Mutating a minibinder against an Rrf2 family regulator

The target is an Rrf2 family transcriptional regulator from Bacteroidota, possibly a single domain of it.

Target sequence: MFSKTCTYAIKIVIHLANRHADGKDRSDLKDITEGIDSPMAFTAKVLQQLTRSGITESTRGRSGGISLSSPLTVSMADVIQAIDGDALMSGCLLGFKECSDSHPCPMHHKYKPIRAQLNTALINTSMNGLASAMATTNSHLKEPSAN

Starting binder: GPDDDDLLIQLIMLEVILEALRRILARLEREEARGGGEDDDDRELRRTLKRRIRRTEEAIDEKLARRRARRRAQ

Predicted starting complex, target first:
């Protein structure tokens, strides 16, 4: 359903949201790569897309790094749009990919408002909320560590 | 593990979509119950939504099964 690139973009954003919640707003590429267990070159490429779309920002200098532009409000829709934008506009997530504004089918006028409502649900899903839901779902008894 | 996180992200994204689809279908079914007639396009829309919901439920079940298999192998 979602591209591999989009899944990793979501992992990056969740990592940065968790760091913001811990008071550690800045991350470098190494921290992010280790946090999501992804090759550095691939991670850098996904970050470039997120920065180009305004989801992340990069600040140079000694106190610089990578952070979320809007850590409390960035939504699932924002990330999907930045990486897989056509999926929302084409209705791919709903299975209506043959029906769009540019290639309407007989049912287009009925499908279009449904795509809009699904997009609204994704807009209302904050990445901060997703990070919290993942933490709850992934709760396991683990030994405390110095990490 | 990291592979487990990929499945968890996909499951949560599918659940967001599923909840939204169910809410939309419930609203359309309420409108049909209040209204007299409905046209053939409205019936087709509801059938399409029901098919998409079923496929989303199946995808969730598949990913849950994969996640359980991975956790047993660890």
């Amino acid at each position: 359903m979602f591209s591999k690139t989009c899944t990793y973009a979501i992992k990056i954003v969740i990592h940065l949201a968790n760091r913001h919640a811990d008071g550690k707003d800045r991350s470098d590429l190494k921290d992010i790569t280790e946090g999501i267990d992804s090759p550095m070159a691939f991670t850098a490429k996904v970050l470039q897309q997120l920065t180009r779309s305004g989801i992340t920002e990069s600040t140079r200098g000694r106190s610089g790094g990578i952070s979320l532009s809007s850590p409390l409000t960035v939504s699932m829709a924002d990330v999907i749009q930045a990486i897989d934008g056509d999926a929302l506009m084409s209705g791919c997530l709903l299975g209506f990919k043959e029906c769009s504004d540019s290639h309407p089918c007989p049912m287009h006028h009925k499908y279009k408002p449904i795509r809009a409502q699904l997009n609204t649900a994704l807009i209302n899903t904050s990445m901060n909320g997703l990070a919290s839901a993942m933490a709850t779902t992934n709760s396991h008894l683990k030994e405390p560590s110095a990490n | 593990g990291p592979d487990d996180d990929d499945l968890l992200i996909q499951l949560i994204m599918l659940e967001v979509i599923l909840e939204a689809l169910r809410r939309i279908l419930a609203r359309l079914e309420r409108e049909e119950a209040r209204g007299g007639g409905e046209d053939d396009d409205d019936r087709e829309l509801r059938r399409t939504l029901k098919r998409r919901i079923r496929r989303t439920e199946e995808a969730i079940d598949e990913k849950l099964a994969r996640r359980r298999a991975r956790r047993r192998a660890q």

Every structure and binding verdict here comes from computation, not from experiment.

1. The starting binder is the first template, meaning the best design so far. Its I17, in helix 1, touches target F2; in helix 2, R52 touches target L94 and R71 has no lasting contact. Are I17→L, R52→F and R71→T together good or bad for predicted binding? Result: Neither, so the template stays. L17 meets target M1 and L118, F52 keeps L94, and T71 remains unengaged.

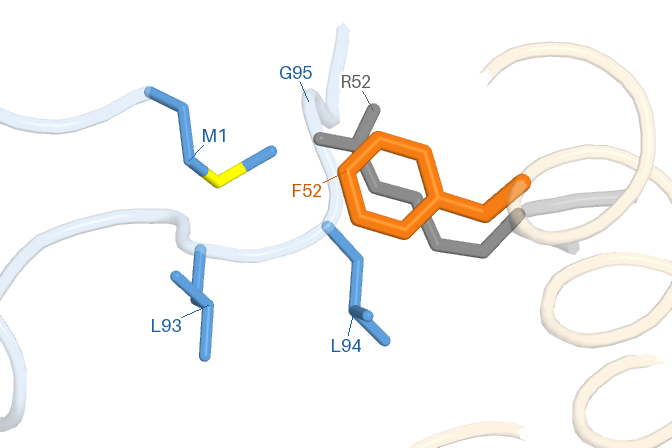
R52→F near target M1, L93, L94 and G95, with the old side chain gray, the new one orange and target residues blue. In every panel, a dashed line is a polar contact in that particular model; some don't hold up in repeat predictions, and the text doesn't count them.

2. I17→M replaces the branched side chain beside target F2 with a flexible one. What is your verdict: a help, a hindrance, or neither? Result: Neither, in the prediction. M17 touches target L94 instead, and binder T48 gains a hydrogen bond to target Y111. One hydrophobic contact seems to substitute for another.

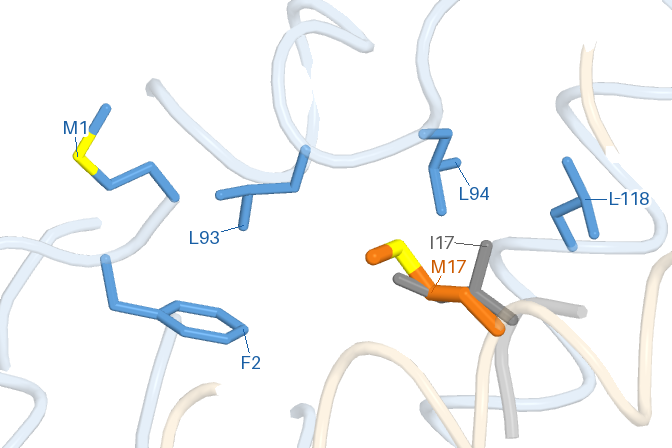
I17→M among target M1, F2, L93, L94 and L118.

3. I17→H brings an imidazole ring to that same spot by target F2. Is it likely to strengthen binding? Result: No, it is predicted to weaken it. The mutant cannot be placed reliably on the target, so its contacts are unknown. A polar ring probably suits these oily surroundings less well than isoleucine, leucine or methionine.

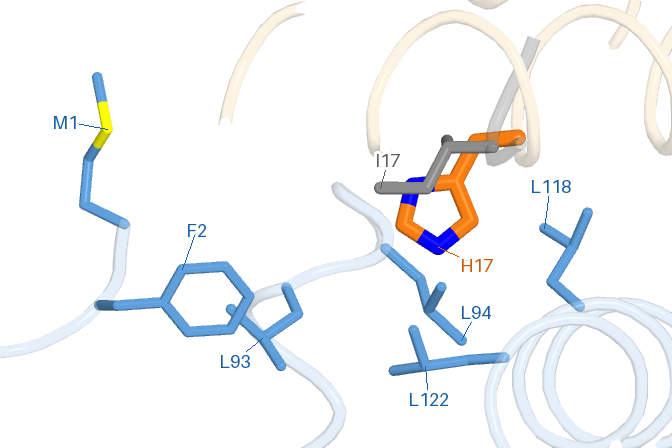
I17→H among target M1, F2, L93, L94, L118 and L122.

4. D42, in binder helix 2, forms a salt bridge with target K110. Does the D42→A mutant gain or lose affinity compared with the template? Result: It loses predicted affinity. A42 makes no persistent contact, and the missing charge pair is the likely cause.

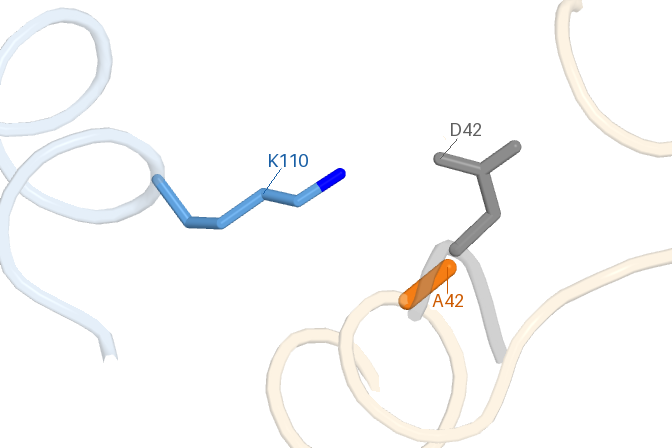
D42→A beside target K110.

5. Neighboring binder residue D41 rests against target M107 and K110. What does D41→L do to the strength of the complex? Result: Nothing notable is predicted. L41 keeps both partners, while binder L8 and R67 lose touch with target N138. Unlike its neighbor, this position appears not to need a charge.

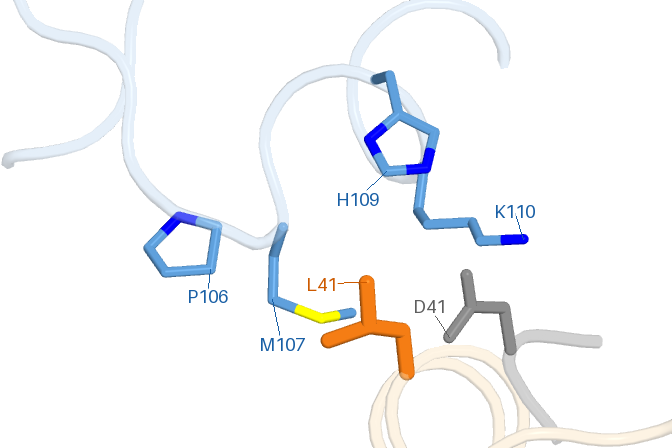
D41→L near target P106, M107, H109 and K110.

6. Binder I9, in helix 1, lies against target I10, K11, I14 and M134. Good or bad for binding: I9→W? Result: Neither, as modelled. W9 trades K11 for target L130, and binder I17 picks up target L94. The patch seems to accommodate a large ring without rewarding it.

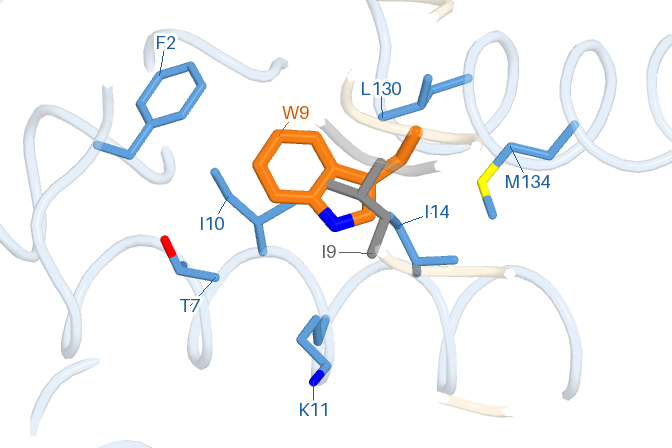
I9→W among target I10, K11, I14, L130 and M134.

7. D41→E lengthens the acidic side chain next to target M107 and K110. Would you call it a help, a hindrance, or neither? Result: Neither, by the computation. E41 touches the same residues, so the added reach apparently finds nothing new in this template.

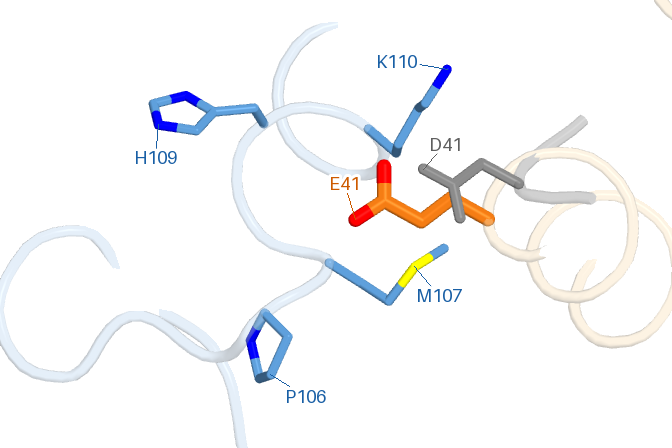
D41→E near target P106, M107, H109 and K110.

8. Binder L8, in helix 1, touches target M134, T137 and N138, while R52 touches target L94 and R71 has no stable partner. Are L8→F, R52→Y and R71→I together likely to strengthen binding? Result: No, they are probably neutral. Y52 lies along target L94, G95 and F96 and hydrogen-bonds to the backbone of L94 and G95. However, F8 and binder R67 both lose N138, and I71 stays unengaged. Gains and losses may cancel.

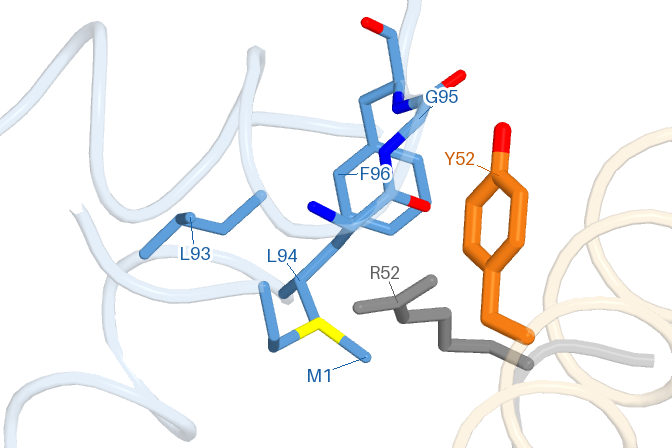
R52→Y beside target L93, L94, G95 and F96.

9. I24, in binder helix 1, leans on target I114 and Q117. Does the I24→T mutant gain or lose affinity? Result: It is computed to lose affinity. T24 keeps I114 and hydrogen-bonds to Q117, but binder R27 loses its own bond to Q117. Elsewhere, binder D5 reaches target M134, binder V16 reaches target A121 and L122, and binder L8 leaves target N138. The smaller, polar threonine probably fits this spot less snugly.

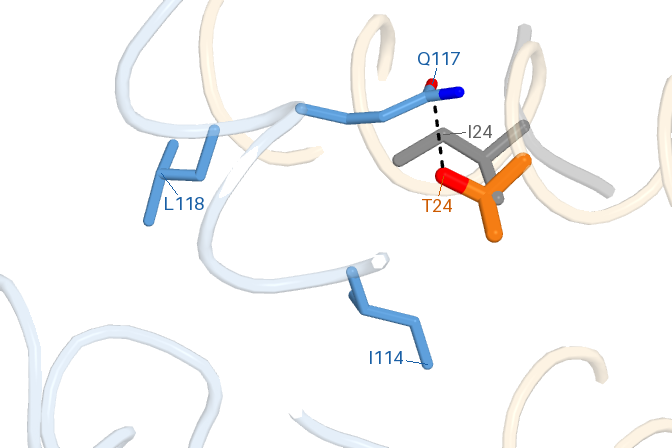
I24→T near target I114, Q117 and L118.

10. I17→L, now on its own, reshapes the side chain that touches target F2. What does it do to the strength of the complex? Result: Nothing notable in the model. L17 contacts target L118 instead, again suggesting that similar hydrophobic residues are interchangeable here.

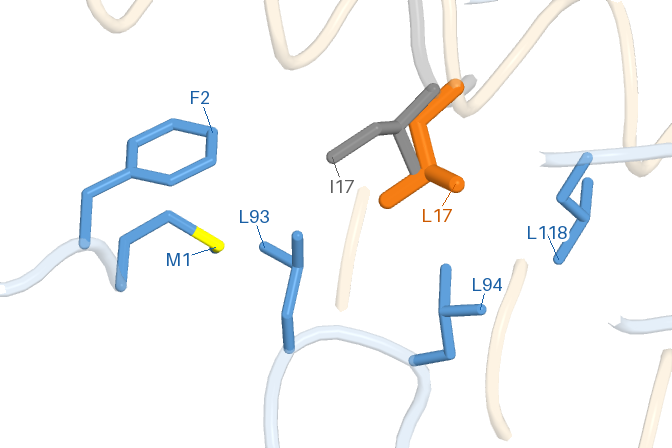
I17→L among target M1, F2, L93, L94 and L118.

11. Binder I12, in helix 1, sits against target L130 and M134. Is I12→F good or bad for predicted binding? Result: Good, and this mutant becomes the template. F12 keeps both partners and adds target A133. Binder V16 gains target A121, although binder L8 and R67 let go of target N138. The broad ring probably covers this hydrophobic stretch of helix more fully.

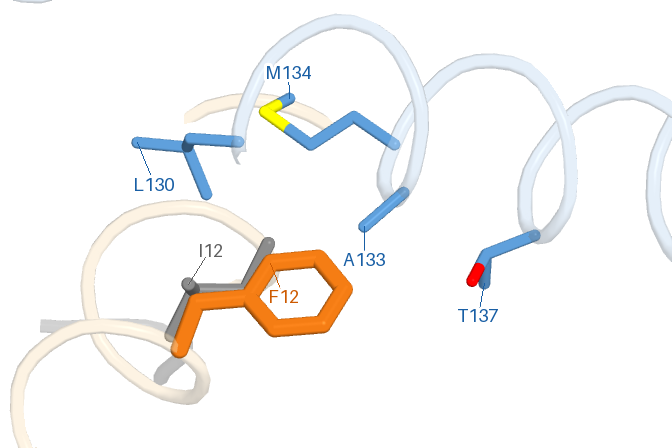
I12→F against target L130, A133, M134 and T137.

12. E44, in binder helix 2, touches target M107. What is your verdict on E44→F: help, hindrance, or neither? Result: Neither, according to the prediction. F44 still touches only M107; binder L49 gains target I114, and binder V16 loses target A121. An aromatic ring seems to offer no advantage here.

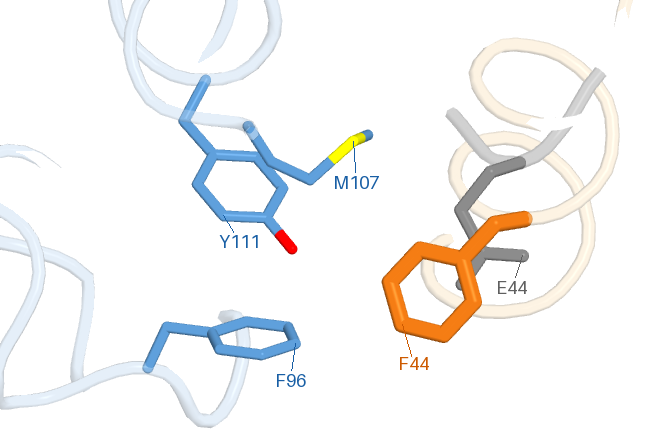
E44→F near target F96, M107 and Y111.

13. In the current template, R67 of binder helix 2 only grazes target T137 and L141. Is R67→M likely to strengthen binding? Result: No, it is probably neutral. M67 holds no lasting contact, while binder D5 picks up target M134. The arginine was presumably contributing little.

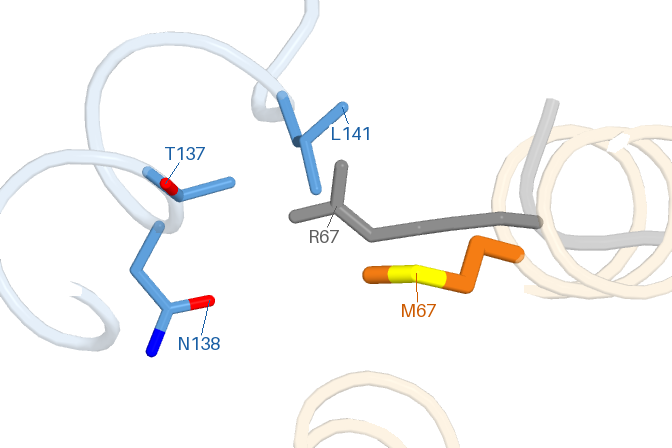
R67→M near target T137, N138 and L141.

14. Binder I24 now nestles against target I114, Q117 and L118. Does the I24→L mutant gain or lose affinity? Result: It loses a great deal of predicted affinity. L24 keeps I114 and Q117 but not L118, which also loses binder L21 and meets binder A20. Binder R52 gains a hydrogen bond to the backbone of target L94. Together with the threonine result, this suggests that isoleucine's exact shape matters, though the contacts hardly explain so large a drop.

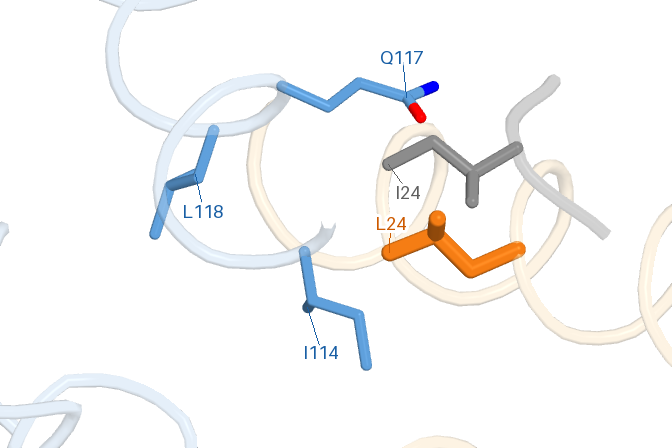
I24→L near target I114, Q117 and L118.

15. In the template, binder I17 touches target L94, D41 touches target M107 and K110, and R52 touches target G95. What do I17→L, D41→E and R52→V together do to the complex? Result: They are predicted to strengthen it, and all three enter the template. L17 meets target L118 and L122, E41 adds a hydrogen bond to target H109, and V52 rests on L94. Binder T48 gains a hydrogen bond to target Y111, while binder L8 loses target T137 and I24 loses target L118. I17→L and D41→E were each neutral on the earlier template and R52→V has no separate test, so the credit cannot be assigned.

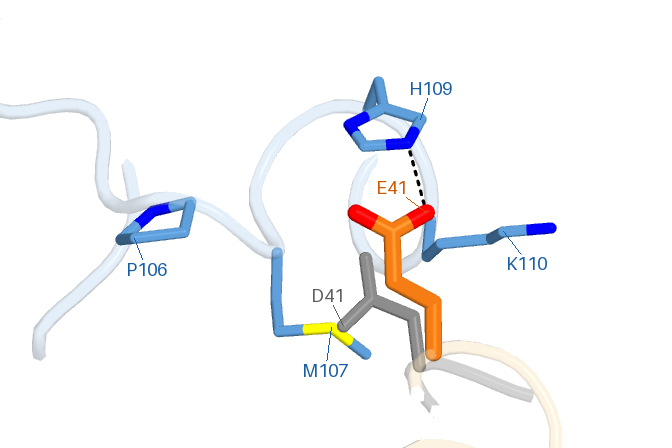
D41→E near target P106, M107, H109 and K110.

16. L11, in binder helix 1, has no regular partner on the target. Good or bad for binding: L11→M? Result: Neither, as computed. M11 finds no partner either, so the position probably lies outside the working interface.

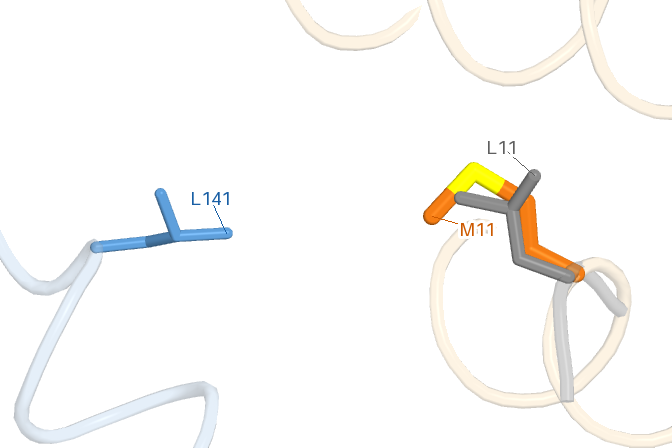
L11→M with target L141.

17. D42→L puts a hydrophobic side chain in place of the aspartate paired with target K110. Is it a help, a hindrance, or neither? Result: A major hindrance to predicted binding. No dependable bound arrangement emerges. Leucine, like alanine, cannot form the salt bridge, which strengthens the inference that the charge matters.

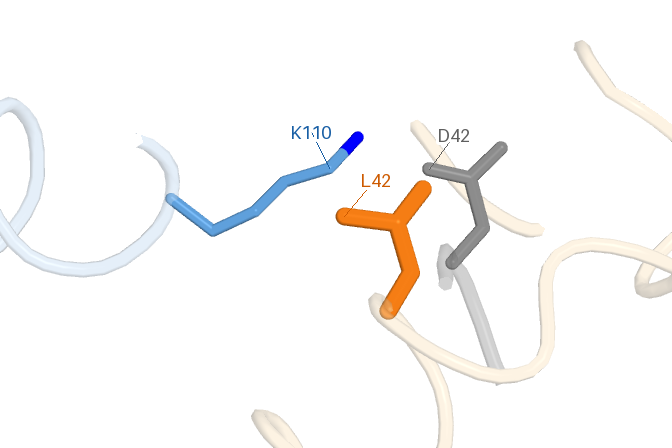
D42→L beside target K110.

18. Binder L45, in helix 2, presses against target K110 and Y111. Is L45→M likely to strengthen binding? Result: No, it is expected to weaken it. M45 keeps K110 but exchanges Y111 for target I114. Branched leucine may sit against the tyrosine ring better than flexible methionine can.

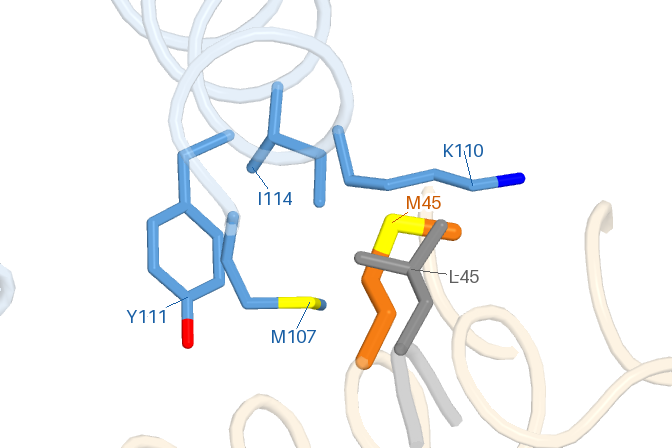
L45→M among target M107, K110, Y111 and I114.

19. Binder M13, in helix 1, contacts target F2, M76 and I80. Does the M13→Y mutant gain or lose affinity? Result: It gains predicted affinity and becomes the template. Y13 keeps those partners and adds target M1 and L122. Binder L8 regains target T137, while binder P2 leaves target D37. The larger ring probably fills this hydrophobic pocket more completely.

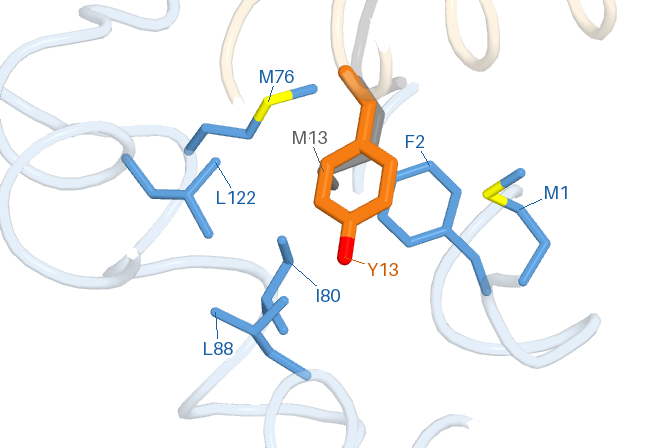
M13→Y among target M1, F2, M76, I80, L88 and L122.

The best design carries I12→F, M13→Y, I17→L, D41→E and R52→V. Its interface is modelled with confidence, and it is predicted to bind far better than the starting binder.

Final binder: GPDDDDLLIQLFYLEVLLEALRRILARLEREEARGGGEDDEDRELRRTLKRVIRRTEEAIDEKLARRRARRRAQ

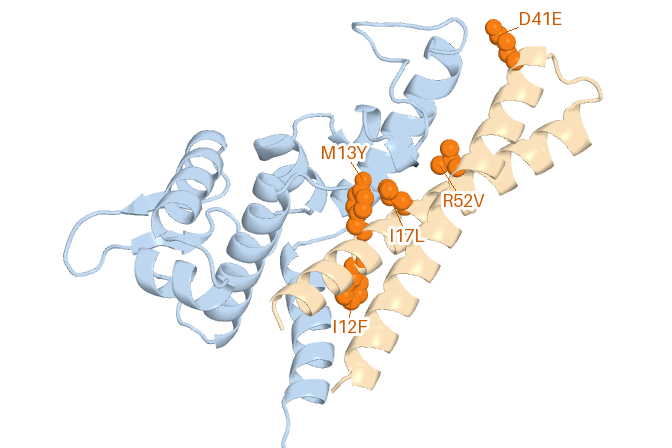
The final complex, with the target pale blue, the binder pale orange and the side chains that differ from the start as orange spheres.

What does this target want from a binder? Along helix 1, the predictions favor a hydrophobic face with aromatic rings at two positions: F12 against target L130, A133 and M134, and Y13 among target M1, F2, M76, I80 and L122. Position 9 accepts isoleucine or tryptophan, and position 17 accepts isoleucine, leucine or methionine. Position 24 is stricter, favoring isoleucine against target I114 and Q117.

Along helix 2, they favor aspartate at 42 to pair with target K110, and leucine at 45 against target Y111. E41 and V52 are supported only in combination with L17, while the substitutions tried at binder positions 11, 44 and 67 make little difference. The changes to avoid, as modelled, are histidine at 17, threonine or leucine at 24, methionine at 45, and removal of the negative charge at 42.